# Refining an antibody Fv against YtxJ

The target is the bacillithiol system redox-active protein YtxJ from Paenimyroides baculatum.

Target sequence: MNWKVLENSNQIEEIKEASHNKLQLIFKHSTRCIISKMALKNFENDFLLHDVIDAYYLDLIDYRSISNEIADDFRITHQSPQILLIKDGKVVYNESHESIDANVLKEFV

Starting Fv: VH: EVQLVESGGGLVQPGGSLRLSCAASGFTFSSAVMHWVRQAPGKGLEWVGLIFAKNLVAIYDPKFQDRATISADNSKNTAYLQMNSLRAEDTAVYYCARSENLALAYWGQGTLVTVSS VL: DIQMTQSPSSLSASVGDRVTITCRASRDVGEYINWYQQKPGKAPKVLIYYLNKLQEGVPSRFSGSGSGTDYTLTISSLQPEDFATYYCLQTGDTSYTFGQGTKVEIK

The two are predicted to dock like this:
Amino acid sequence: MNWKVLENSNQIEEIKEASHNKLQLIFKHSTRCIISKMALKNFENDFLLHDVIDAYYLDLIDYRSISNEIADDFRITHQSPQILLIKDGKVVYNESHESIDANVLKEFV
Amino acid sequence: EVQLVESGGGLVQPGGSLRLSCAASGFTFSSAVMHWVRQAPGKGLEWVGLIFAKNLVAIYDPKFQDRATISADNSKNTAYLQMNSLRAEDTAVYYCARSENLALAYWGQGTLVTVSS
Amino acid sequence: DIQMTQSPSSLSASVGDRVTITCRASRDVGEYINWYQQKPGKAPKVLIYYLNKLQEGVPSRFSGSGSGTDYTLTISSLQPEDFATYYCLQTGDTSYTFGQGTKVEIK
Repeated sequence: MNWKVLENSNQIEEIKEASHNKLQLIFKHSTRCIISKMALKNFENDFLLHDVIDAYYLDLIDYRSISNEIADDFRITHQSPQILLIKDGKVVYNESHESIDANVLKEFV
Repeated sequence: EVQLVESGGGLVQPGGSLRLSCAASGFTFSSAVMHWVRQAPGKGLEWVGLIFAKNLVAIYDPKFQDRATISADNSKNTAYLQMNSLRAEDTAVYYCARSENLALAYWGQGTLVTVSS
Repeated sequence: DIQMTQSPSSLSASVGDRVTITCRASRDVGEYINWYQQKPGKAPKVLIYYLNKLQEGVPSRFSGSGSGTDYTLTISSLQPEDFATYYCLQTGDTSYTFGQGTKVEIK
């Protein structure tokens, strides 16, 4: 899977703008947590929507401040692991922890 | 409602094996993360490991890695713990638990395994 | 492997007391800490998950917090039903680790 890396606050506005033309996904990941590691692995194995969704990876060890900005901006409580699906500048779906499932994203295409 | 029922406990001899079952109901088992936790009499809680039922991948505390096997059968909504080369210190109540929000939110009643000659 | 050192191992308290139980992790586990209550002969029960979030059905006198490697469970006003053993659990690493437990007894 070919992730775009979310490592700069300026990218939040870029994602919002892009979400008017193409669905944007943010995967918030904690690199040491078993549940987050397996959620990421399972997501990567199941995610087939590369042509219709841009997927961003956010490392929560290094970039927690960006996660907090996203939570404030979209008014979605920070969780880890967590996915956010963004359309027209708004979060239209989010899921966390053991419940993360890439197959659910098909419902939004 | 979520229900977890452990079974398979009892008396075993040193060097023997245990195979425990955790029968689950009230949730979608095939997408769950199931854990095994044990507690020796009068002692604290000890995490043994977990299994992701979706892909049947198990992760263990390193202490048990070489003699424990956690498995699941999604057609039976059941998780299993097998441990070999049992010792007296393996005497414990063994619990299964379901993970939710990174916490062990649902627990079975436990099953006692006694390792004694 | 992360070590969780829980303190005190036991304490005596009276109804109405503020009780504080601490877990120290051998390295920072962030929000990946839970707190459990266990009464004799029963399975543990989760009180607090994800550092400071109260499990549904748990009284608001229970709260969790953490800074650096020190994590705390607080009972603001101890009730008769709170006499039990309490455990922390870290879930933010390659294995899960319980603290050794804190027995809370009536004074």

Antibody residues are marked HC (heavy chain) or LC (light chain) and numbered sequentially along each chain; unmarked residues belong to the target. Every structure and binding effect here is computed, not measured.

The site includes a helical stretch bearing hydrophobic I34, I35 and M38, which HC CDR2 covers. HC CDR3 meets the loop residues H97 and E98, while the LC reaches loops around R32 and S80.

## 1. HC L102F/LC T94V

HC L102 rests against I35 and H97 and makes a backbone hydrogen bond to E98; LC T94 grazes R32, I34 and K37. The prediction is a probable impairment of binding.

HC F102 reaches additionally to C33, S80 and P81, and LC V94 bonds to the R32 backbone. Other HC contacts with I34 and I35 disappear, so the larger ring may displace its neighbours.

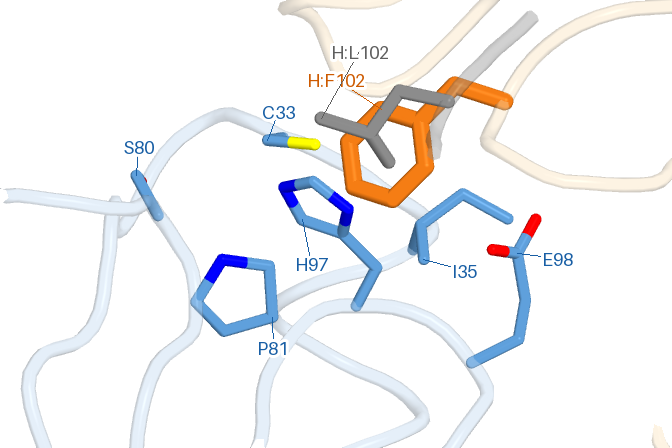
HC L102F near I35, H97 and E98, with the old side chain gray, the new one orange and target residues blue. In every panel, a dashed line is a polar contact in that particular model; the text counts only contacts that most of the models share.

## 2. LC Y50N

LC Y50 hydrogen-bonds to the S80 backbone. Predicted binding rises, and this variant becomes the parent sequence.

LC N50 only brushes Q79 and H97, but LC E31 gains a hydrogen bond to H78. The smaller side chain may let this target loop settle more comfortably.

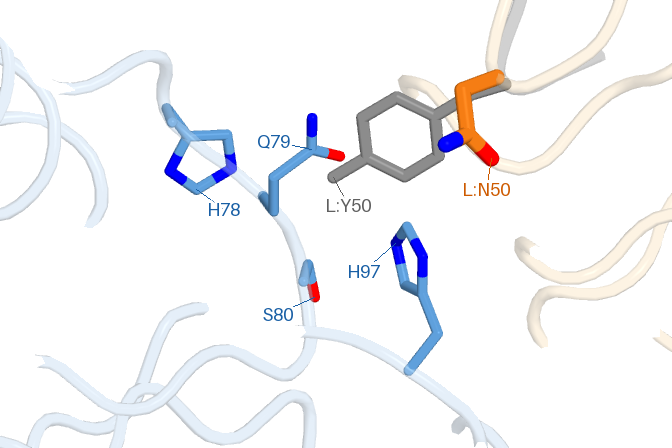
LC Y50N near H78, Q79, S80 and H97.

## 3. HC S31A

HC S31 has only marginal contact with E98. In this variant, interaction with the target is expected to be unaffected, and the parent sequence stays.

Alanine is equally peripheral, suggesting that the hydroxyl contributes little.

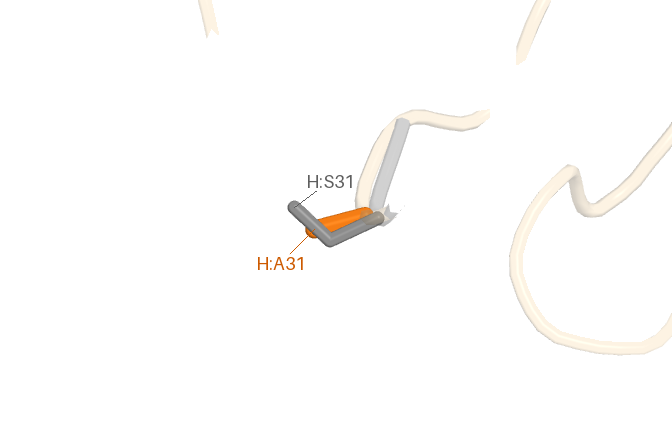
HC S31A, with no target residue close enough to draw.

## 4. HC E100K

HC E100 lies at the fringe of E98. The computed result is probably neutral, so the mutation is not kept.

Lysine forms no salt bridge with E98, which may explain why reversing the charge matters so little.

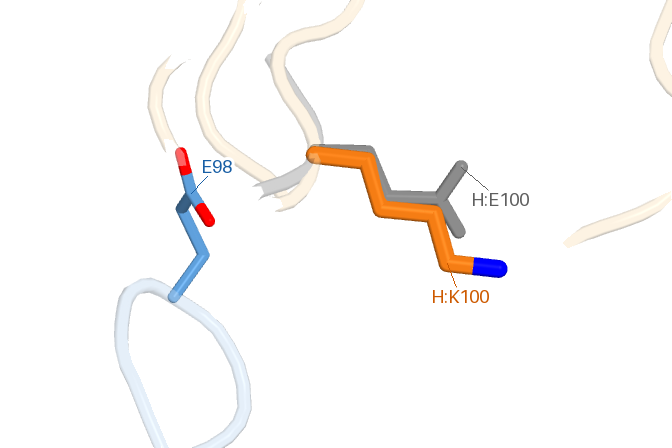
HC E100K beside E98.

## 5. HC N101F/LC T94D

HC N101 hydrogen-bonds to H97 and has a backbone bond to E98; LC T94 skims R32, I34 and K37. Modelled binding falls relative to the parent sequence.

HC F101 trades the H97 bond for packing, and LC D94 forms a salt bridge with K37. HC L50 and HC F52 both leave I34, a possible cost that cannot be assigned to either mutation.

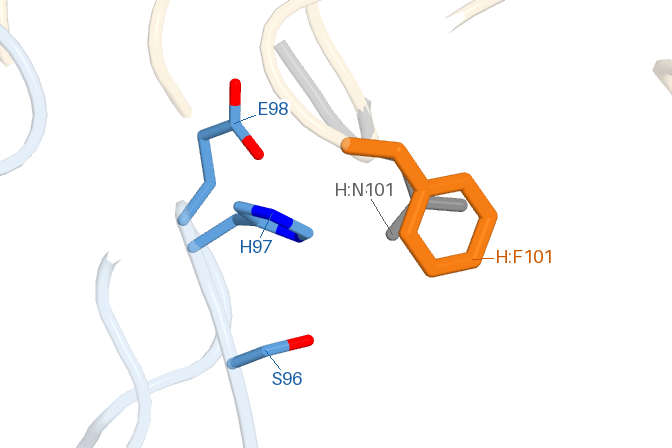
HC N101F near S96, H97 and E98.

## 6. LC Y32I/G92V

LC Y32 packs against S30, C33 and S80 and hydrogen-bonds to both serines; LC G92 grazes R32 and C33. With these mutations, interaction is predicted to be disfavoured.

LC V92 meets R32, but LC I32 keeps only a faint contact with S30. Losing the tyrosine's ring and hydroxyl is a plausible cause.

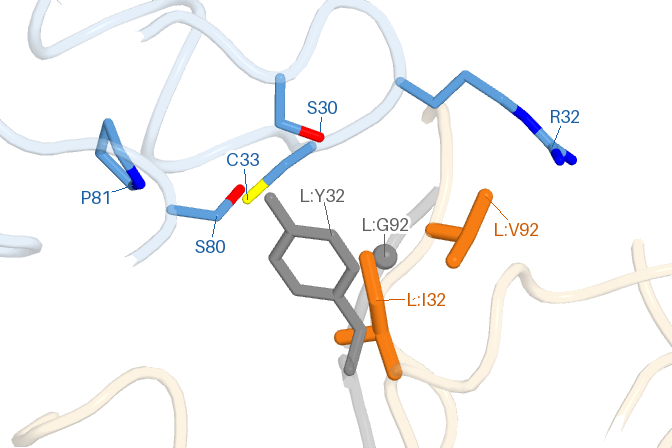
LC Y32I/G92V near S30, R32, C33 and S80.

## 7. LC T94R/Y96F

LC T94 sits loosely by R32, I34 and K37, while LC Y96 leans on I34. The prediction is probably no net change, and the parent sequence stands.

LC F96 shifts to I35, and LC R94 and LC D93 gain backbone bonds to R32 and I34, respectively. These may offset lost HC packing on I34 and I35.

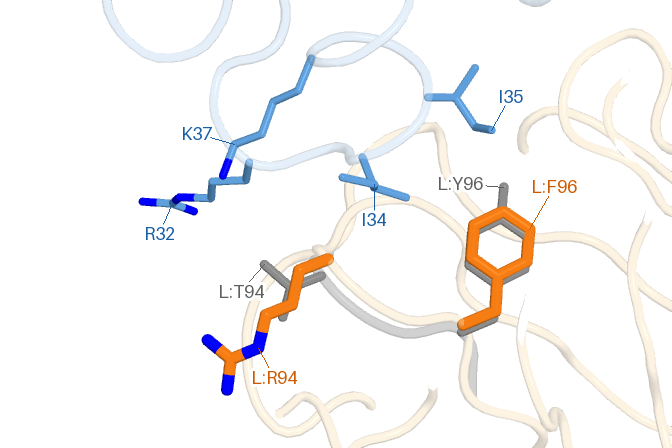
LC T94R/Y96F near R32, I34, I35 and K37.

## 8. HC V33Q/LC D93K

HC V33 nestles against I35 and E98; LC D93 lightly contacts R32, C33 and I34. Predicted binding drops far below that of the parent sequence.

The complex cannot be modelled reliably, so the new contacts are unknown. Glutamine may fit poorly beside I35, or lysine may repel R32.

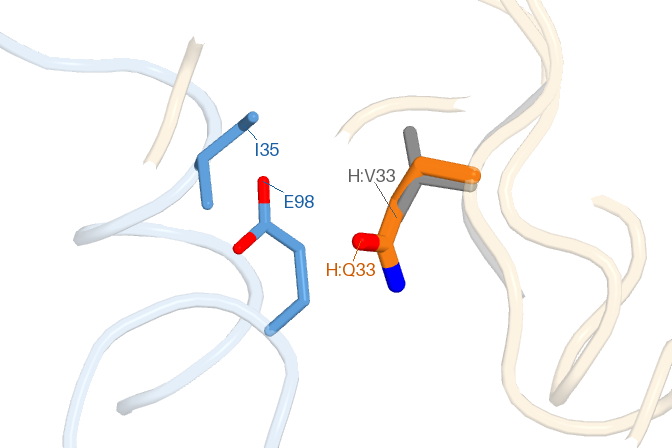
HC V33Q with I35 and E98.

## 9. HC N101F/L102S

HC N101 hydrogen-bonds to H97, and HC L102 packs against I35 and H97. In this variant, interaction is predicted to be favoured, and both mutations enter the parent sequence.

The positions exchange roles: HC F101 lies against Q79 and H97, while HC S102 supplies the hydrogen bond to H97. Both keep their backbone bonds to E98, and LC N50 gains a bond to Q79. HC N101F also appears in variant 5, so its partner mutation evidently matters; serine may replace the polar contact that phenylalanine gives up.

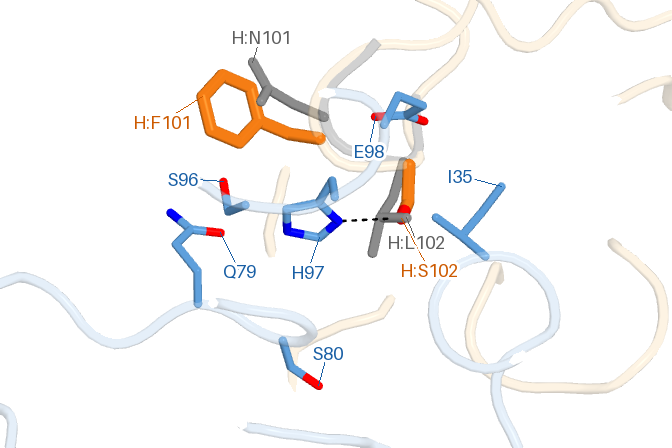
HC N101F/L102S near I35, Q79, H97 and E98.

## 10. HC V33P

HC V33 still contacts I35 and E98. The calculation points to probably weaker binding.

Proline keeps both contacts and its neighbours gain others, so contacts do not explain the result. Its constrained backbone and missing amide hydrogen may be responsible.

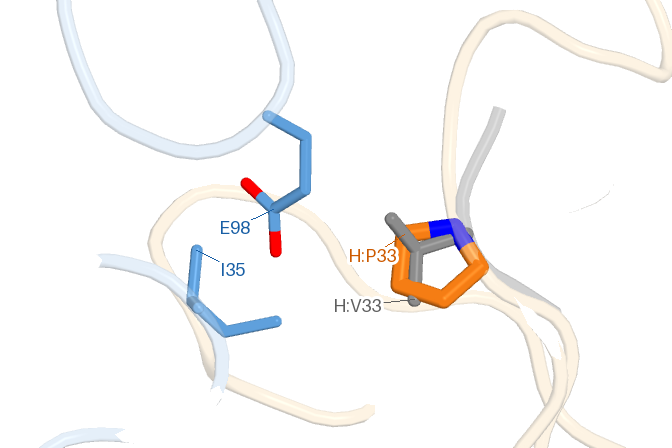
HC V33P beside I35 and E98.

## 11. HC V33I/LC G92A

HC V33 touches I35 and E98, whereas LC G92 scarcely reaches R32 and C33. Computed binding is sharply down against the parent sequence.

Both replacements keep those contacts, and LC Y32 trades its bond to the S80 backbone for one to S30. Such small shifts hardly explain the loss, though either position may lack room for added bulk.

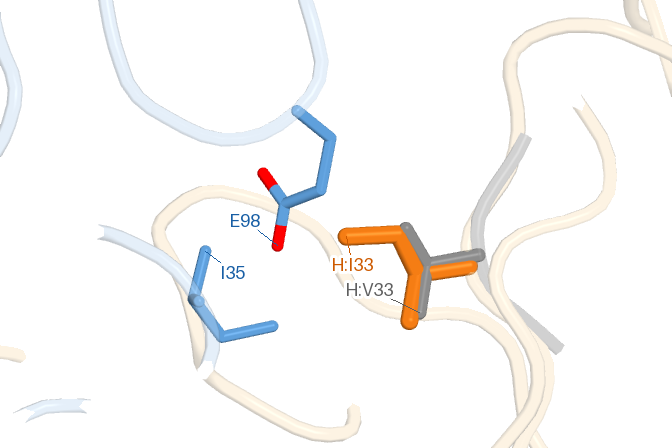
HC V33I beside I35 and E98.

## 12. HC V57E/LC T91A

HC V57 rests on M38, and LC T91 brushes C33. With this pair, interaction is expected to be favoured, and both mutations join the parent sequence.

HC E57 preserves the M38 packing and adds a salt bridge to K41, while LC A91 remains marginal. Glutamate's methylenes and carboxylate suit these neighbouring hydrophobic and basic residues, making it the likelier contributor, although neither mutation is tested alone.

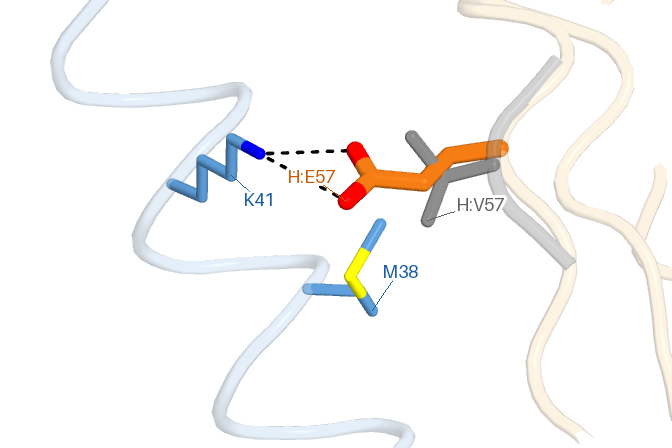
HC V57E beside M38 and K41.

## 13. HC F52M/S102M

HC F52 covers I35 and M38; HC S102 bonds to H97 and E98. A large impairment of binding is predicted.

HC M52 loses I35. HC M102 packs against C33, I35 and H97 but gives up the H97 hydrogen bond, and HC F101 and LC N50 lose their hold on Q79. As in variant 1, bulk at HC position 102 may be unwelcome.

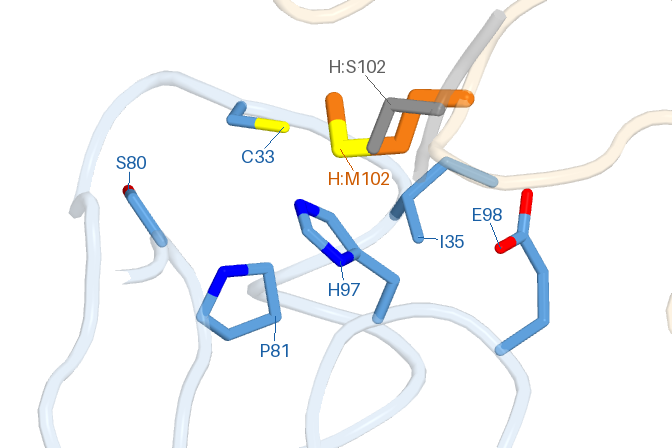
HC S102M near C33, I35, H97 and E98.

## 14. LC T94A

LC T94 now makes a backbone-to-backbone hydrogen bond with R32. Predicted binding is level with the parent sequence, which is retained.

Alanine keeps the bond, presumably because it needs no particular side chain.

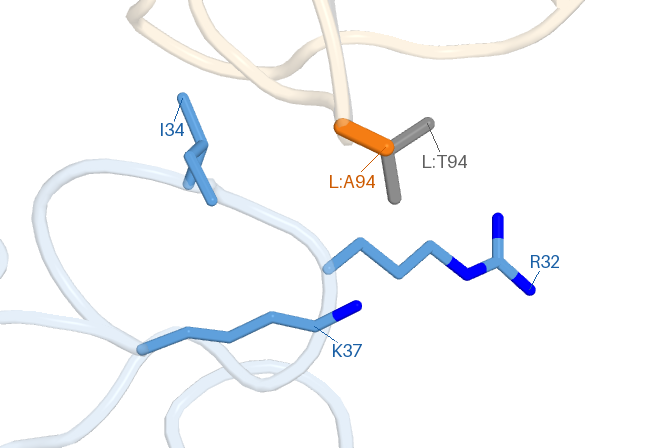
LC T94A near R32, I34 and K37.

## 15. HC K54Y/F101R

HC K54 touches N42 and forms salt bridges with the target's D46 and D101; HC F101 lies against Q79 and H97. In this variant, interaction is predicted to be strongly disfavoured.

HC Y54 replaces the salt bridges with a hydrogen bond to D46. HC R101 loses Q79 and the backbone bond to E98, and HC S102 loses its H97 bond. Disruption of either patch could account for the decline.

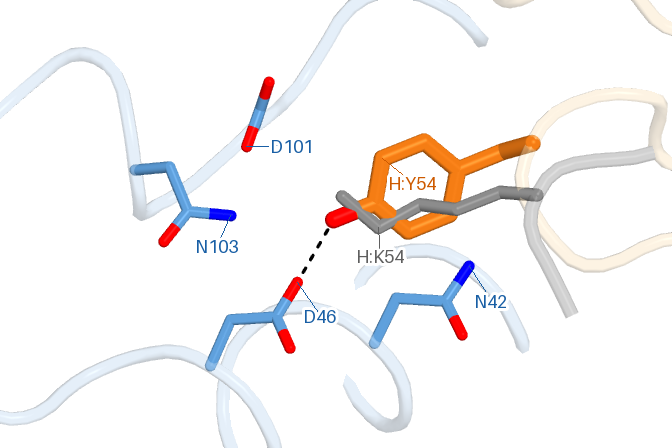
HC K54Y near the target's N42, D46, D101 and N103.

## 16. HC F52W/LC D93L

HC F52 contacts I35 and M38; LC D93 pairs with the charge of R32 and bonds to the I34 backbone. The modelled effect is probably neutral, and neither mutation is kept.

HC W52 leaves I35 and covers M38, A39 and E98. LC L93 packs against R32 and keeps the backbone bond. New packing may balance the lost salt bridge.

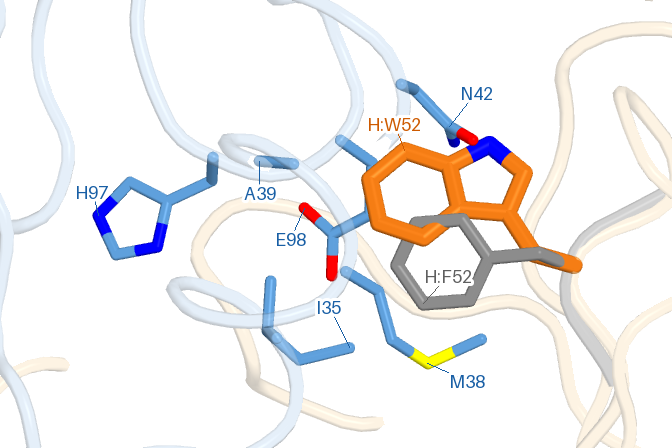
HC F52W near I35, M38, A39 and E98.

## The final design and what the target favours

The best design is variant 12, carrying HC V57E/N101F/L102S and LC Y50N/T91A. Its predicted binding is far better than that of the starting Fv, and its interface is modelled with confidence.

Final Fv: VH: EVQLVESGGGLVQPGGSLRLSCAASGFTFSSAVMHWVRQAPGKGLEWVGLIFAKNLEAIYDPKFQDRATISADNSKNTAYLQMNSLRAEDTAVYYCARSEFSALAYWGQGTLVTVSS VL: DIQMTQSPSSLSASVGDRVTITCRASRDVGEYINWYQQKPGKAPKVLIYNLNKLQEGVPSRFSGSGSGTDYTLTISSLQPEDFATYYCLQAGDTSYTFGQGTKVEIK

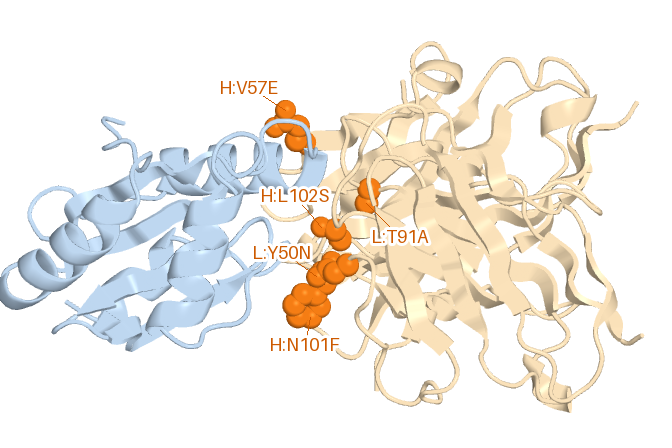
The final complex, with the target pale blue, the binder pale orange and side chains that differ from the start as orange spheres.

The predictions favour hydrophobic cover for I34, I35 and M38, supplied by HC F52, HC I59 and LC Y96. Complementary charges border it: HC K54 faces the target's D46 and D101, and HC E57 faces K41. Around H97, they favour aromatic HC F101 together with small, polar HC S102, both with backbone bonds to E98. Near Q79 and S80, they favour compact, polar LC N50 and the ring and hydroxyl of LC Y32.

HC V33 is best left alone, since every variant replacing it is predicted to bind less well. Paired mutations also caution, less directly, against bulk at HC 102, enlarging LC G92, removing the charge at HC 54 and placing lysine at LC 93. The single mutations tested at HC 31, HC 100 and LC 94 make little predicted difference.